# Fitting a nanobody to the helices of a Sigma-70-like protein

How can a binder cover oily side chains without stranding the charged groups beside them? That is the problem posed by a mostly helical site on a Sigma-70-like protein from *Dyadobacter*, where phenylalanines lie among lysines and an aspartate.

The target sequence, possibly one domain of the protein: MTFPNQQILDRVTEGDEVAFTQLRSYFHVAAFKFCAVLLKDETEAENVINSVFNKIWNERLDLQTEGNFQSYLFSSLKDQIFGEMRKYSDPAARKQYLDRIQSFRAS

The starting nanobody (VHH): DVQLVESGGGLVQPGGSLRLSCAASGFLSGILFMGWFRQAPGKEREFIGAILLHDGDIFYAVSVKGRFTISRDNSKNTLYLQMNSLRPEDTAVYYCAALRYDPSDADVQLYWGQGTLVTVSS

Here is the predicted structure of the unmutated complex.
Amino acid sequence: MTFPNQQILDRVTEGDEVAFTQLRSYFHVAAFKFCAVLLKDETEAENVINSVFNKIWNERLDLQTEGNFQSYLFSSLKDQIFGEMRKYSDPAARKQYLDRIQSFRAS
Amino acid sequence: DVQLVESGGGLVQPGGSLRLSCAASGFLSGILFMGWFRQAPGKEREFIGAILLHDGDIFYAVSVKGRFTISRDNSKNTLYLQMNSLRPEDTAVYYCAALRYDPSDADVQLYWGQGTLVTVSS
Repeated sequence: MTFPNQQILDRVTEGDEVAFTQLRSYFHVAAFKFCAVLLKDETEAENVINSVFNKIWNERLDLQTEGNFQSYLFSSLKDQIFGEMRKYSDPAARKQYLDRIQSFRAS
Repeated sequence: DVQLVESGGGLVQPGGSLRLSCAASGFLSGILFMGWFRQAPGKEREFIGAILLHDGDIFYAVSVKGRFTISRDNSKNTLYLQMNSLRPEDTAVYYCAALRYDPSDADVQLYWGQGTLVTVSS
């Protein structure tokens, strides 16, 4: 079984919202479990997933058509969680961001 | 399915170094990520760092960046954590974890090792 197949990825690239919904629905549980390991807050995990899939949709013309969508998705999830921290050069701003994430995790 | 065995913990003085190992065995196909977590007495488990296996990208929690280094020996299915400039607050049980994705079941499984104790004390 090779979901996502080339046809569904091509449909997403062409702007097919039904194909995109199928893709998102297929991966949602896996994406959630991945984010929840790192964030421990269900609301923050959903926010990360929504942000990543919105980015995939907005950049759908650049979507790769090889069989590595899983790798692209999980790399994108990781980058969303940790990429913001690497971009901050100000220690105070970085601390505030981490405190926000960690306060959600503490629950 | 997946077995993870940590080793290398022990007692070390502040400023010292220690290298932890995590040997992985069993059904290793589909592992997305391997990483290190730690849990100090009375605290929640804390993410340390991990490697995404498809491209080898390594990422760290800010609290340990610059002091801890993750590496992997693909031929031995072993993940390492090199810890330098150790501090008393690094005292914890360190756990190896793996997250495996199975596209045929559309499921994700999280595996933990037994943990190895690191004590940083004068």

Residues are numbered sequentially along each chain, without an antibody scheme; CDR1, CDR2 and CDR3 are the nanobody's variable loops. All structures and binding effects in this ranked series of variants are computed, not measured.

## Val108→Gln

In the binder's CDR3, Val108 rests against target Ala30 and Lys33 and makes a backbone hydrogen bond to that lysine. Would polar glutamine suit this spot?

The mutation is expected to hurt, so valine stays. No reliable model of the complex emerges, leaving no contacts to explain why.

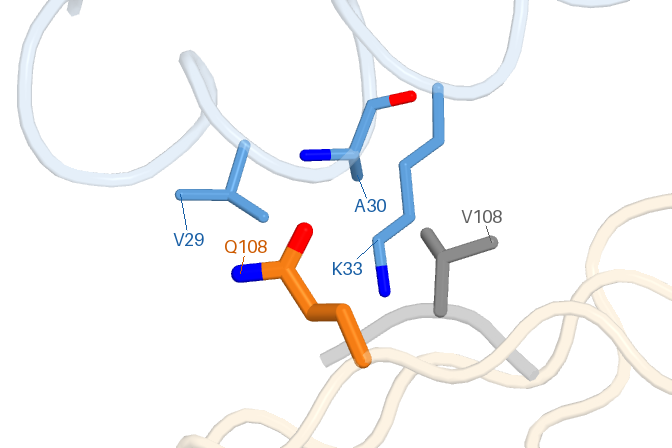
Val108→Gln near target Val29, Ala30 and Lys33, with the old side chain gray, the new one orange and target residues blue. These views use one predicted model apiece and draw its polar contacts as dashes; a bond that most other predictions lack is treated as absent in the text.

## Phe33→Ile

The binder's Phe33, in CDR1, touches target Phe34 and Leu38. Can isoleucine, hydrophobic but smaller, replace the ring?

Isoleucine is predicted to impair binding and is set aside. The ring's reach may matter, though the variant cannot be placed with confidence.

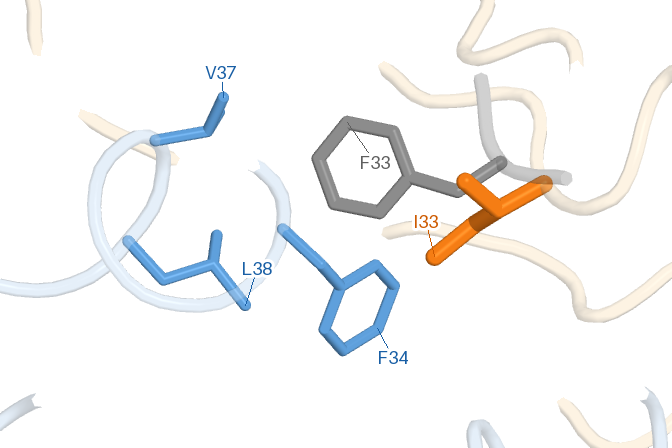
Phe33→Ile beside target Phe34, Val37 and Leu38.

## His54→Gly and Val108→Leu

The binder's His54, in CDR2, contacts target Ser71 and hydrogen-bonds to Ser75, while binder Val108 meets target Ala30 and Lys33. What happens with glycine at 54 and leucine at 108?

The pair is expected to help, giving a new best design so far. Gly54 only grazes Ser71. Leu108 loses the backbone hydrogen bond but adds target Phe34 to its contacts, and binder Glu44 gains a salt bridge to target Lys40. Leucine's longer reach may contribute, but neither mutation can be credited alone.

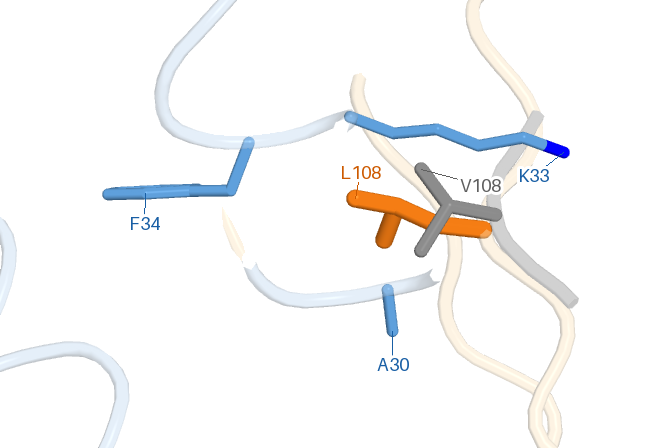
Val108→Leu with target Ala30, Lys33 and Phe34.

## Leu108→Asp

Binder Leu108 now lies against target Ala30, Lys33 and Phe34. Could aspartate exploit the lysine's positive charge?

Binding is predicted to suffer, and leucine remains. The nanobody shifts, and Asp108 merely brushes Lys33. This position probably suits contact with the lysine's hydrocarbon stem better than with its charged tip.

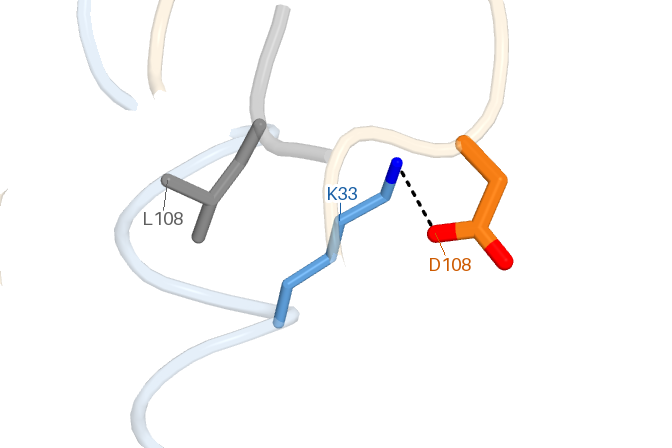
Leu108→Asp near target Lys33, with the old binder laid onto the new pose.

## Leu52→Val and Phe59→Gln

In the binder's CDR2, Leu52 touches target Phe34, Ser75 and Lys78, and Phe59 covers target Lys78 and Phe82. Will a shorter valine and a polar glutamine serve?

Together they are expected to hurt badly, and neither is kept. Lost hydrophobic surface is a plausible cause, but there is no dependable structure, and the two effects cannot be separated.

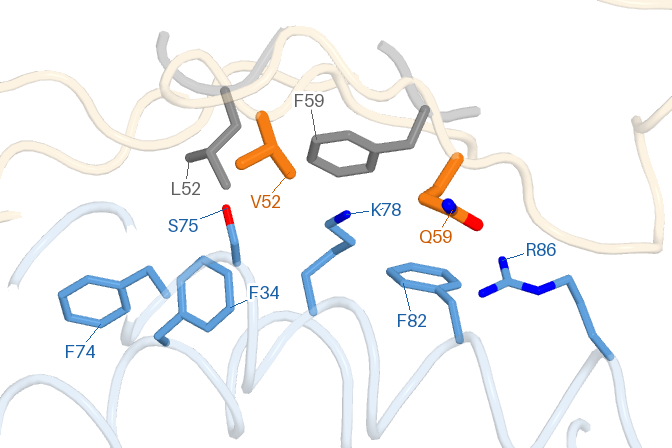
Leu52→Val and Phe59→Gln among target Phe34, Ser75, Lys78 and Phe82.

## Leu108→Trp

Would tryptophan cover target Ala30, Lys33 and Phe34 better than the binder's Leu108 does?

The larger residue is predicted to impair binding, so leucine stays. In a shifted pose, Trp108 meets target Val29 and Ala30 and makes a backbone hydrogen bond to Lys33, but leaves Phe34. It may be too bulky to sit where leucine does.

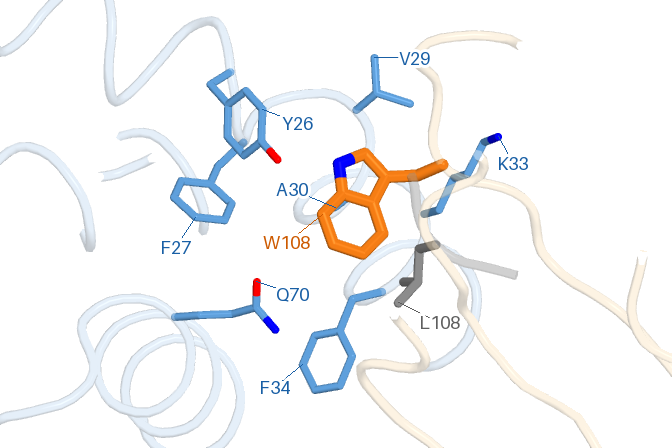
Leu108→Trp with target Val29, Ala30, Lys33 and Phe34.

## Leu110→Ile

The binder's Leu110, in CDR3, leans on target Val37. Does its isomer isoleucine make any difference?

It is predicted to improve binding and joins the best design so far. Ile110 still touches Val37, while binder Phe33 regains contact with target Phe34 and the salt bridge to target Lys40 disappears. Branching nearer the backbone may settle the surrounding packing.

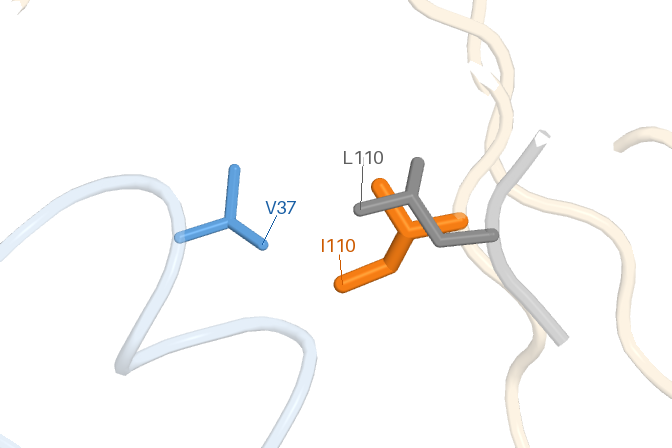
Leu110→Ile beside target Val37.

## Ala106→Trp

Ala106, in the binder's CDR3, sits against target Tyr26. What would a broad tryptophan ring do here?

It is expected to hurt greatly, and alanine is retained. Trp106 keeps Tyr26 and adds target Phe3, so the contacts do not explain the result. Touching more of the target is no guarantee of a better design.

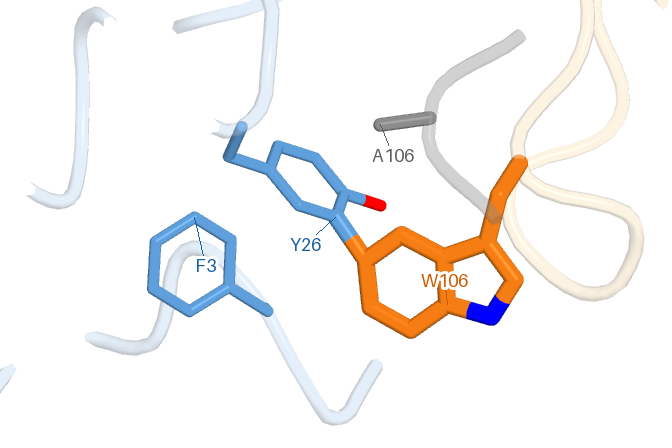
Ala106→Trp with target Phe3 and Tyr26.

## Phe33→Tyr

Binder Phe33 nestles against target Phe34 and Leu38. Is there a place for tyrosine's extra hydroxyl?

The prediction is sharply impaired binding, so phenylalanine stays. Tyr33 loses Leu38, and binder Leu32 and Leu52 both lose target Phe34. Taken with the isoleucine trial, this suggests a preference for a wholly nonpolar ring.

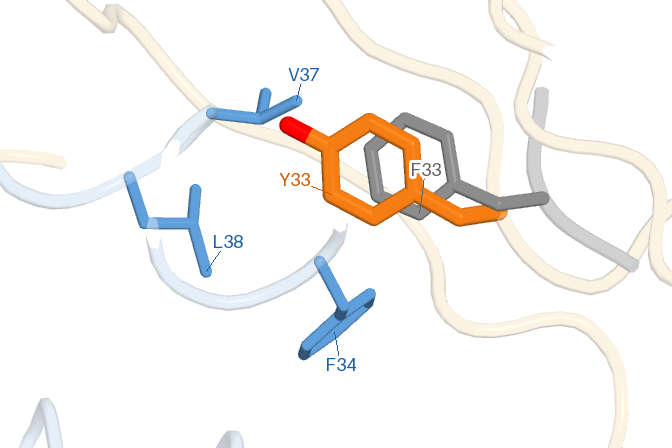
Phe33→Tyr near target Phe34, Val37 and Leu38.

## Phe59→Tyr

The binder's Phe59 lies across target Lys78 and Phe82. How does tyrosine fare beside a charged neighbor?

This mutation is expected to hurt severely and is dropped. Tyr59 holds Phe82 but leaves Lys78, which pairs with binder Asp55, and binder Phe33 and Leu52 lose target Phe34. Accommodating the hydroxyl may disturb the wider packing.

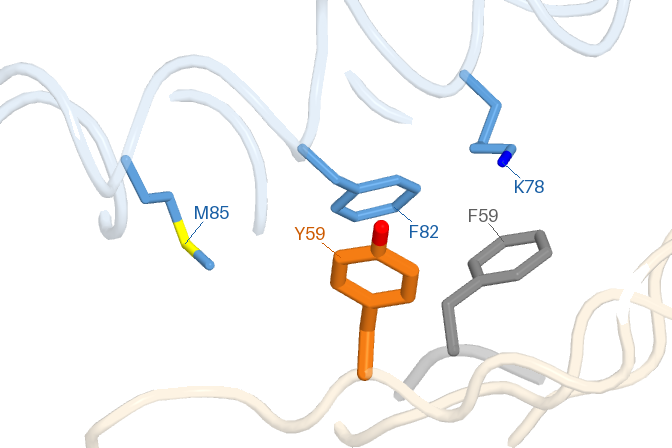
Phe59→Tyr with target Lys78, Phe82 and Met85.

## Phe59→Tyr and Leu99→Ile

Binder Leu99, in CDR3, touches target Phe34 and Val37. What if it becomes isoleucine while tyrosine again replaces binder Phe59 over target Lys78 and Phe82?

The combination is predicted to impair binding greatly, and neither mutation is kept. The nanobody moves, putting Tyr59 against target Phe82, Met85 and Arg86, while Ile99 keeps leucine's partners. Tyrosine alone could account for the loss, so isoleucine's effect is unclear.

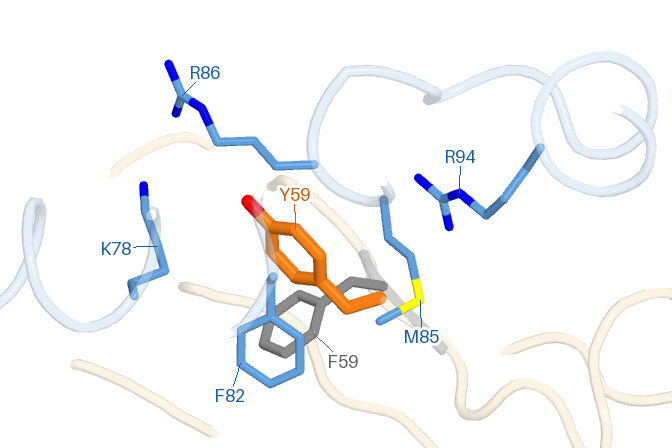
Phe59→Tyr near target Phe82, Met85 and Arg86, with the old binder laid onto the new pose.

## Asp57→Tyr

In the binder's CDR2, Asp57 forms a salt bridge with target Lys78 but sits near the like charge of target Asp79. Is neutral tyrosine a good trade?

It is expected to hurt considerably, so aspartate remains. The salt bridge may outweigh the repulsion, though the modelled complex is too uncertain to confirm this.

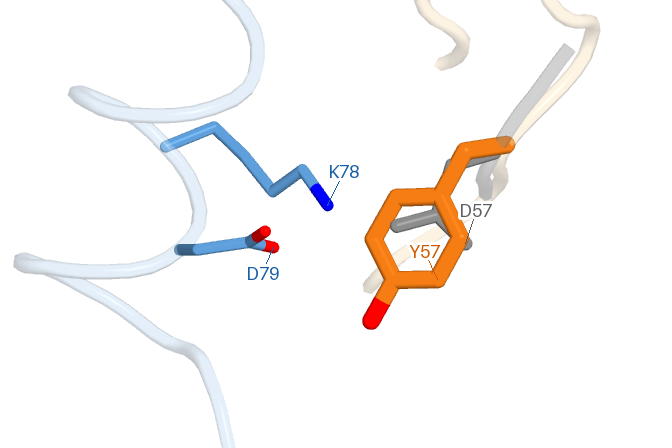
Asp57→Tyr near target Lys78 and Asp79, with the variant laid onto the earlier pose.

## Ile110→Phe

Binder Ile110 contacts only target Val37. Would phenylalanine make more of this position?

The ring is predicted to impair binding, and isoleucine stays. Phe110 reaches target Lys33 as well as Val37, but the pose shifts, perhaps to make room for its bulk.

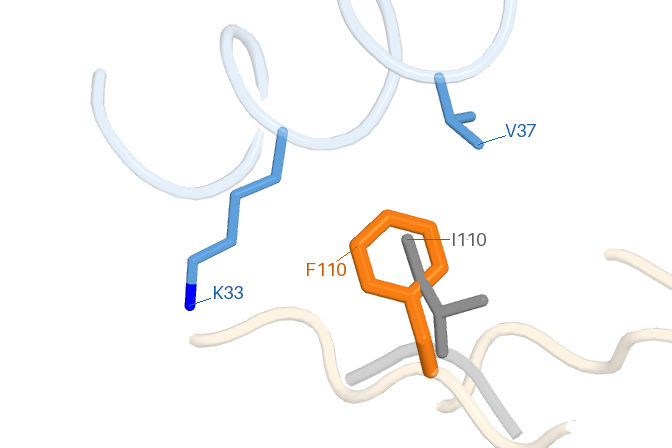
Ile110→Phe beside target Lys33 and Val37.

## Pro103→Trp

Pro103, in the binder's CDR3, makes a backbone hydrogen bond to target Tyr26. What follows from exchanging rigid proline for tryptophan?

Predicted binding is about unchanged, and proline is kept. Trp103 adds a contact with target Thr2 and preserves the hydrogen bond, which probably depends little on the side chain.

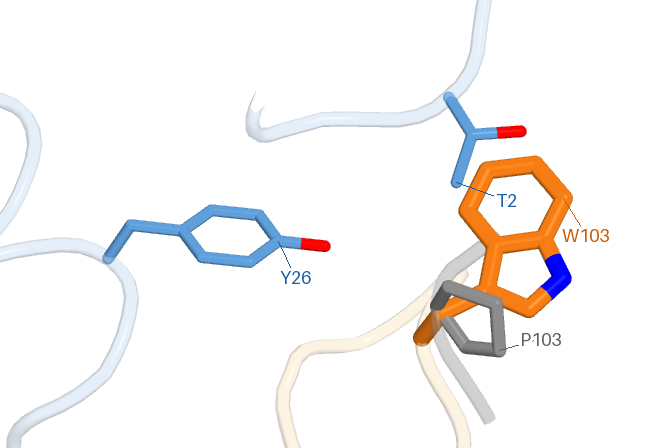
Pro103→Trp with target Thr2 and Tyr26.

## Tyr101→Phe

The binder's Tyr101, also in CDR3, sits among target Phe27, Ala30, Gln70 and Phe74. What does removing its hydroxyl do?

Phenylalanine is expected to help and enters the best design so far. It exchanges Phe74 for target Tyr26 and keeps the other contacts. These largely nonpolar surroundings may favor a ring with no hydroxyl to strip of water.

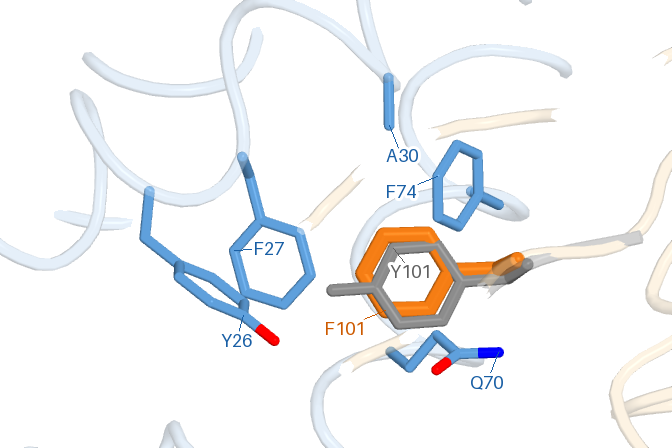
Tyr101→Phe among target Tyr26, Phe27, Ala30, Gln70 and Phe74.

## Leu52→Phe and Leu108→Val

Binder Leu52 meets target Phe34, Ser75 and Lys78, and binder Leu108 meets target Ala30, Lys33 and Phe34. Can the first grow to phenylalanine while the second returns to valine?

The pair is predicted to impair binding markedly, so both leucines stay. The pose changes, with Phe52 losing Ser75 and Val108 losing Phe34. Crowding at 52, shorter reach at 108, or both may be responsible.

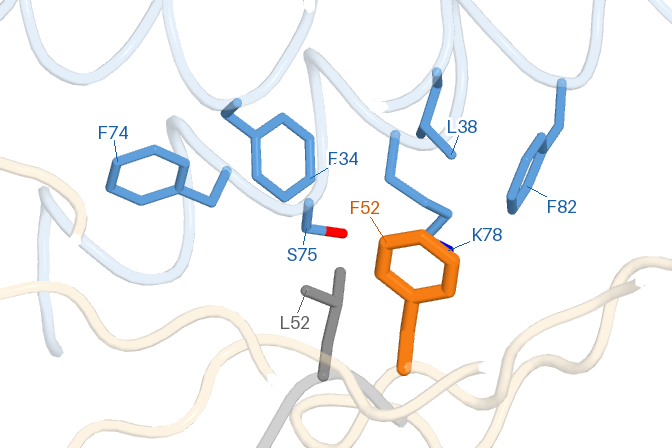
Leu52→Phe near target Phe34, Ser75 and Lys78.

## Leu108→Arg

Arginine has a hydrocarbon stem and a positive tip. Can it take over binder Leu108's contacts with target Ala30, Lys33 and Phe34?

It is expected to hurt a great deal and is not kept. In a displaced pose, Arg108 rests on target Val29, with only a backbone hydrogen bond to Lys33. Lost packing and repulsion from the lysine are plausible causes.

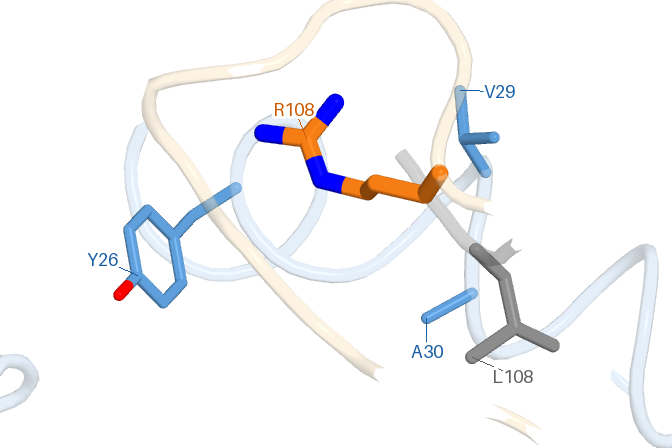
Leu108→Arg near target Tyr26, Val29 and Ala30, with the old binder laid onto the new pose.

## Asp57→Tyr and Phe59→Asp

Binder Asp57 pairs with target Lys78, and binder Phe59 covers target Lys78 and Phe82. Can charge and ring trade places, with tyrosine at 57 and aspartate at 59?

The exchange is predicted to impair binding severely and is rejected. As the nanobody shifts, Tyr57 makes a backbone hydrogen bond to Lys78, and Asp59 forms salt bridges with target Lys78 and Arg86 but leaves Phe82. The new charge pairs apparently cannot replace the original arrangement.

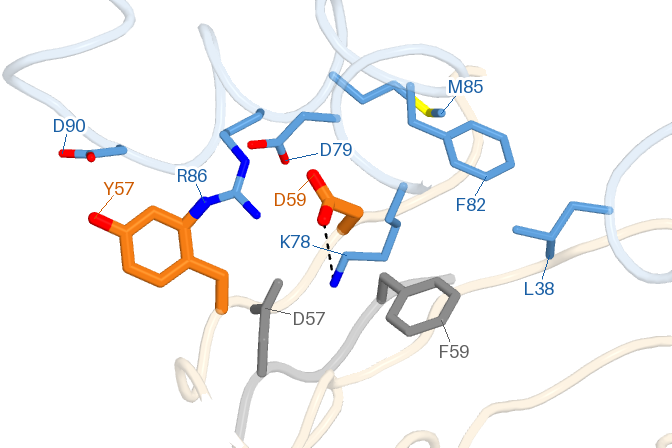
Asp57→Tyr and Phe59→Asp with target Lys78, Asp79, Phe82 and Arg86.

## What this target wants from a binder

The best design overall carries His54→Gly, Tyr101→Phe, Val108→Leu and Leu110→Ile. It has a confidently modelled interface and is predicted to bind far better than the start.

Its sequence: DVQLVESGGGLVQPGGSLRLSCAASGFLSGILFMGWFRQAPGKEREFIGAILLGDGDIFYAVSVKGRFTISRDNSKNTLYLQMNSLRPEDTAVYYCAALRFDPSDADLQIYWGQGTLVTVSS

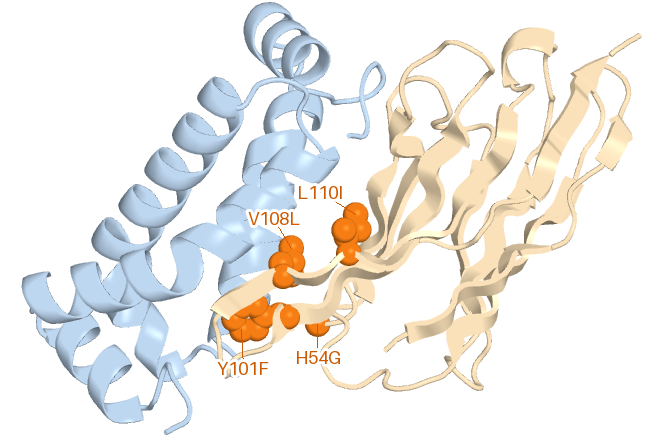
The final complex, with the target pale blue, the binder pale orange and side chains that differ from the start as orange spheres.

The predictions favor closely fitted hydrophobic side chains, with binder Leu32, Phe33, Leu52, Leu99 and Leu108 surrounding target Phe34. They prefer phenylalanine to tyrosine at binder positions 33, 59 and 101, a medium-sized nonpolar residue at 108, and isoleucine at 110 against target Val37. Target Lys78 appears best served by binder Asp57 for its charge, with Leu52 and Phe59 packed alongside, although position 52 is only varied in pairs. Binder position 103, which bonds through its backbone, tolerates tryptophan.

The predictions argue against polar or charged residues at binder position 108, large rings at 106, 108 and 110, and giving up the acid at 57 for tyrosine. Overall, they favor a matching size and shape over extra contacts or new salt bridges.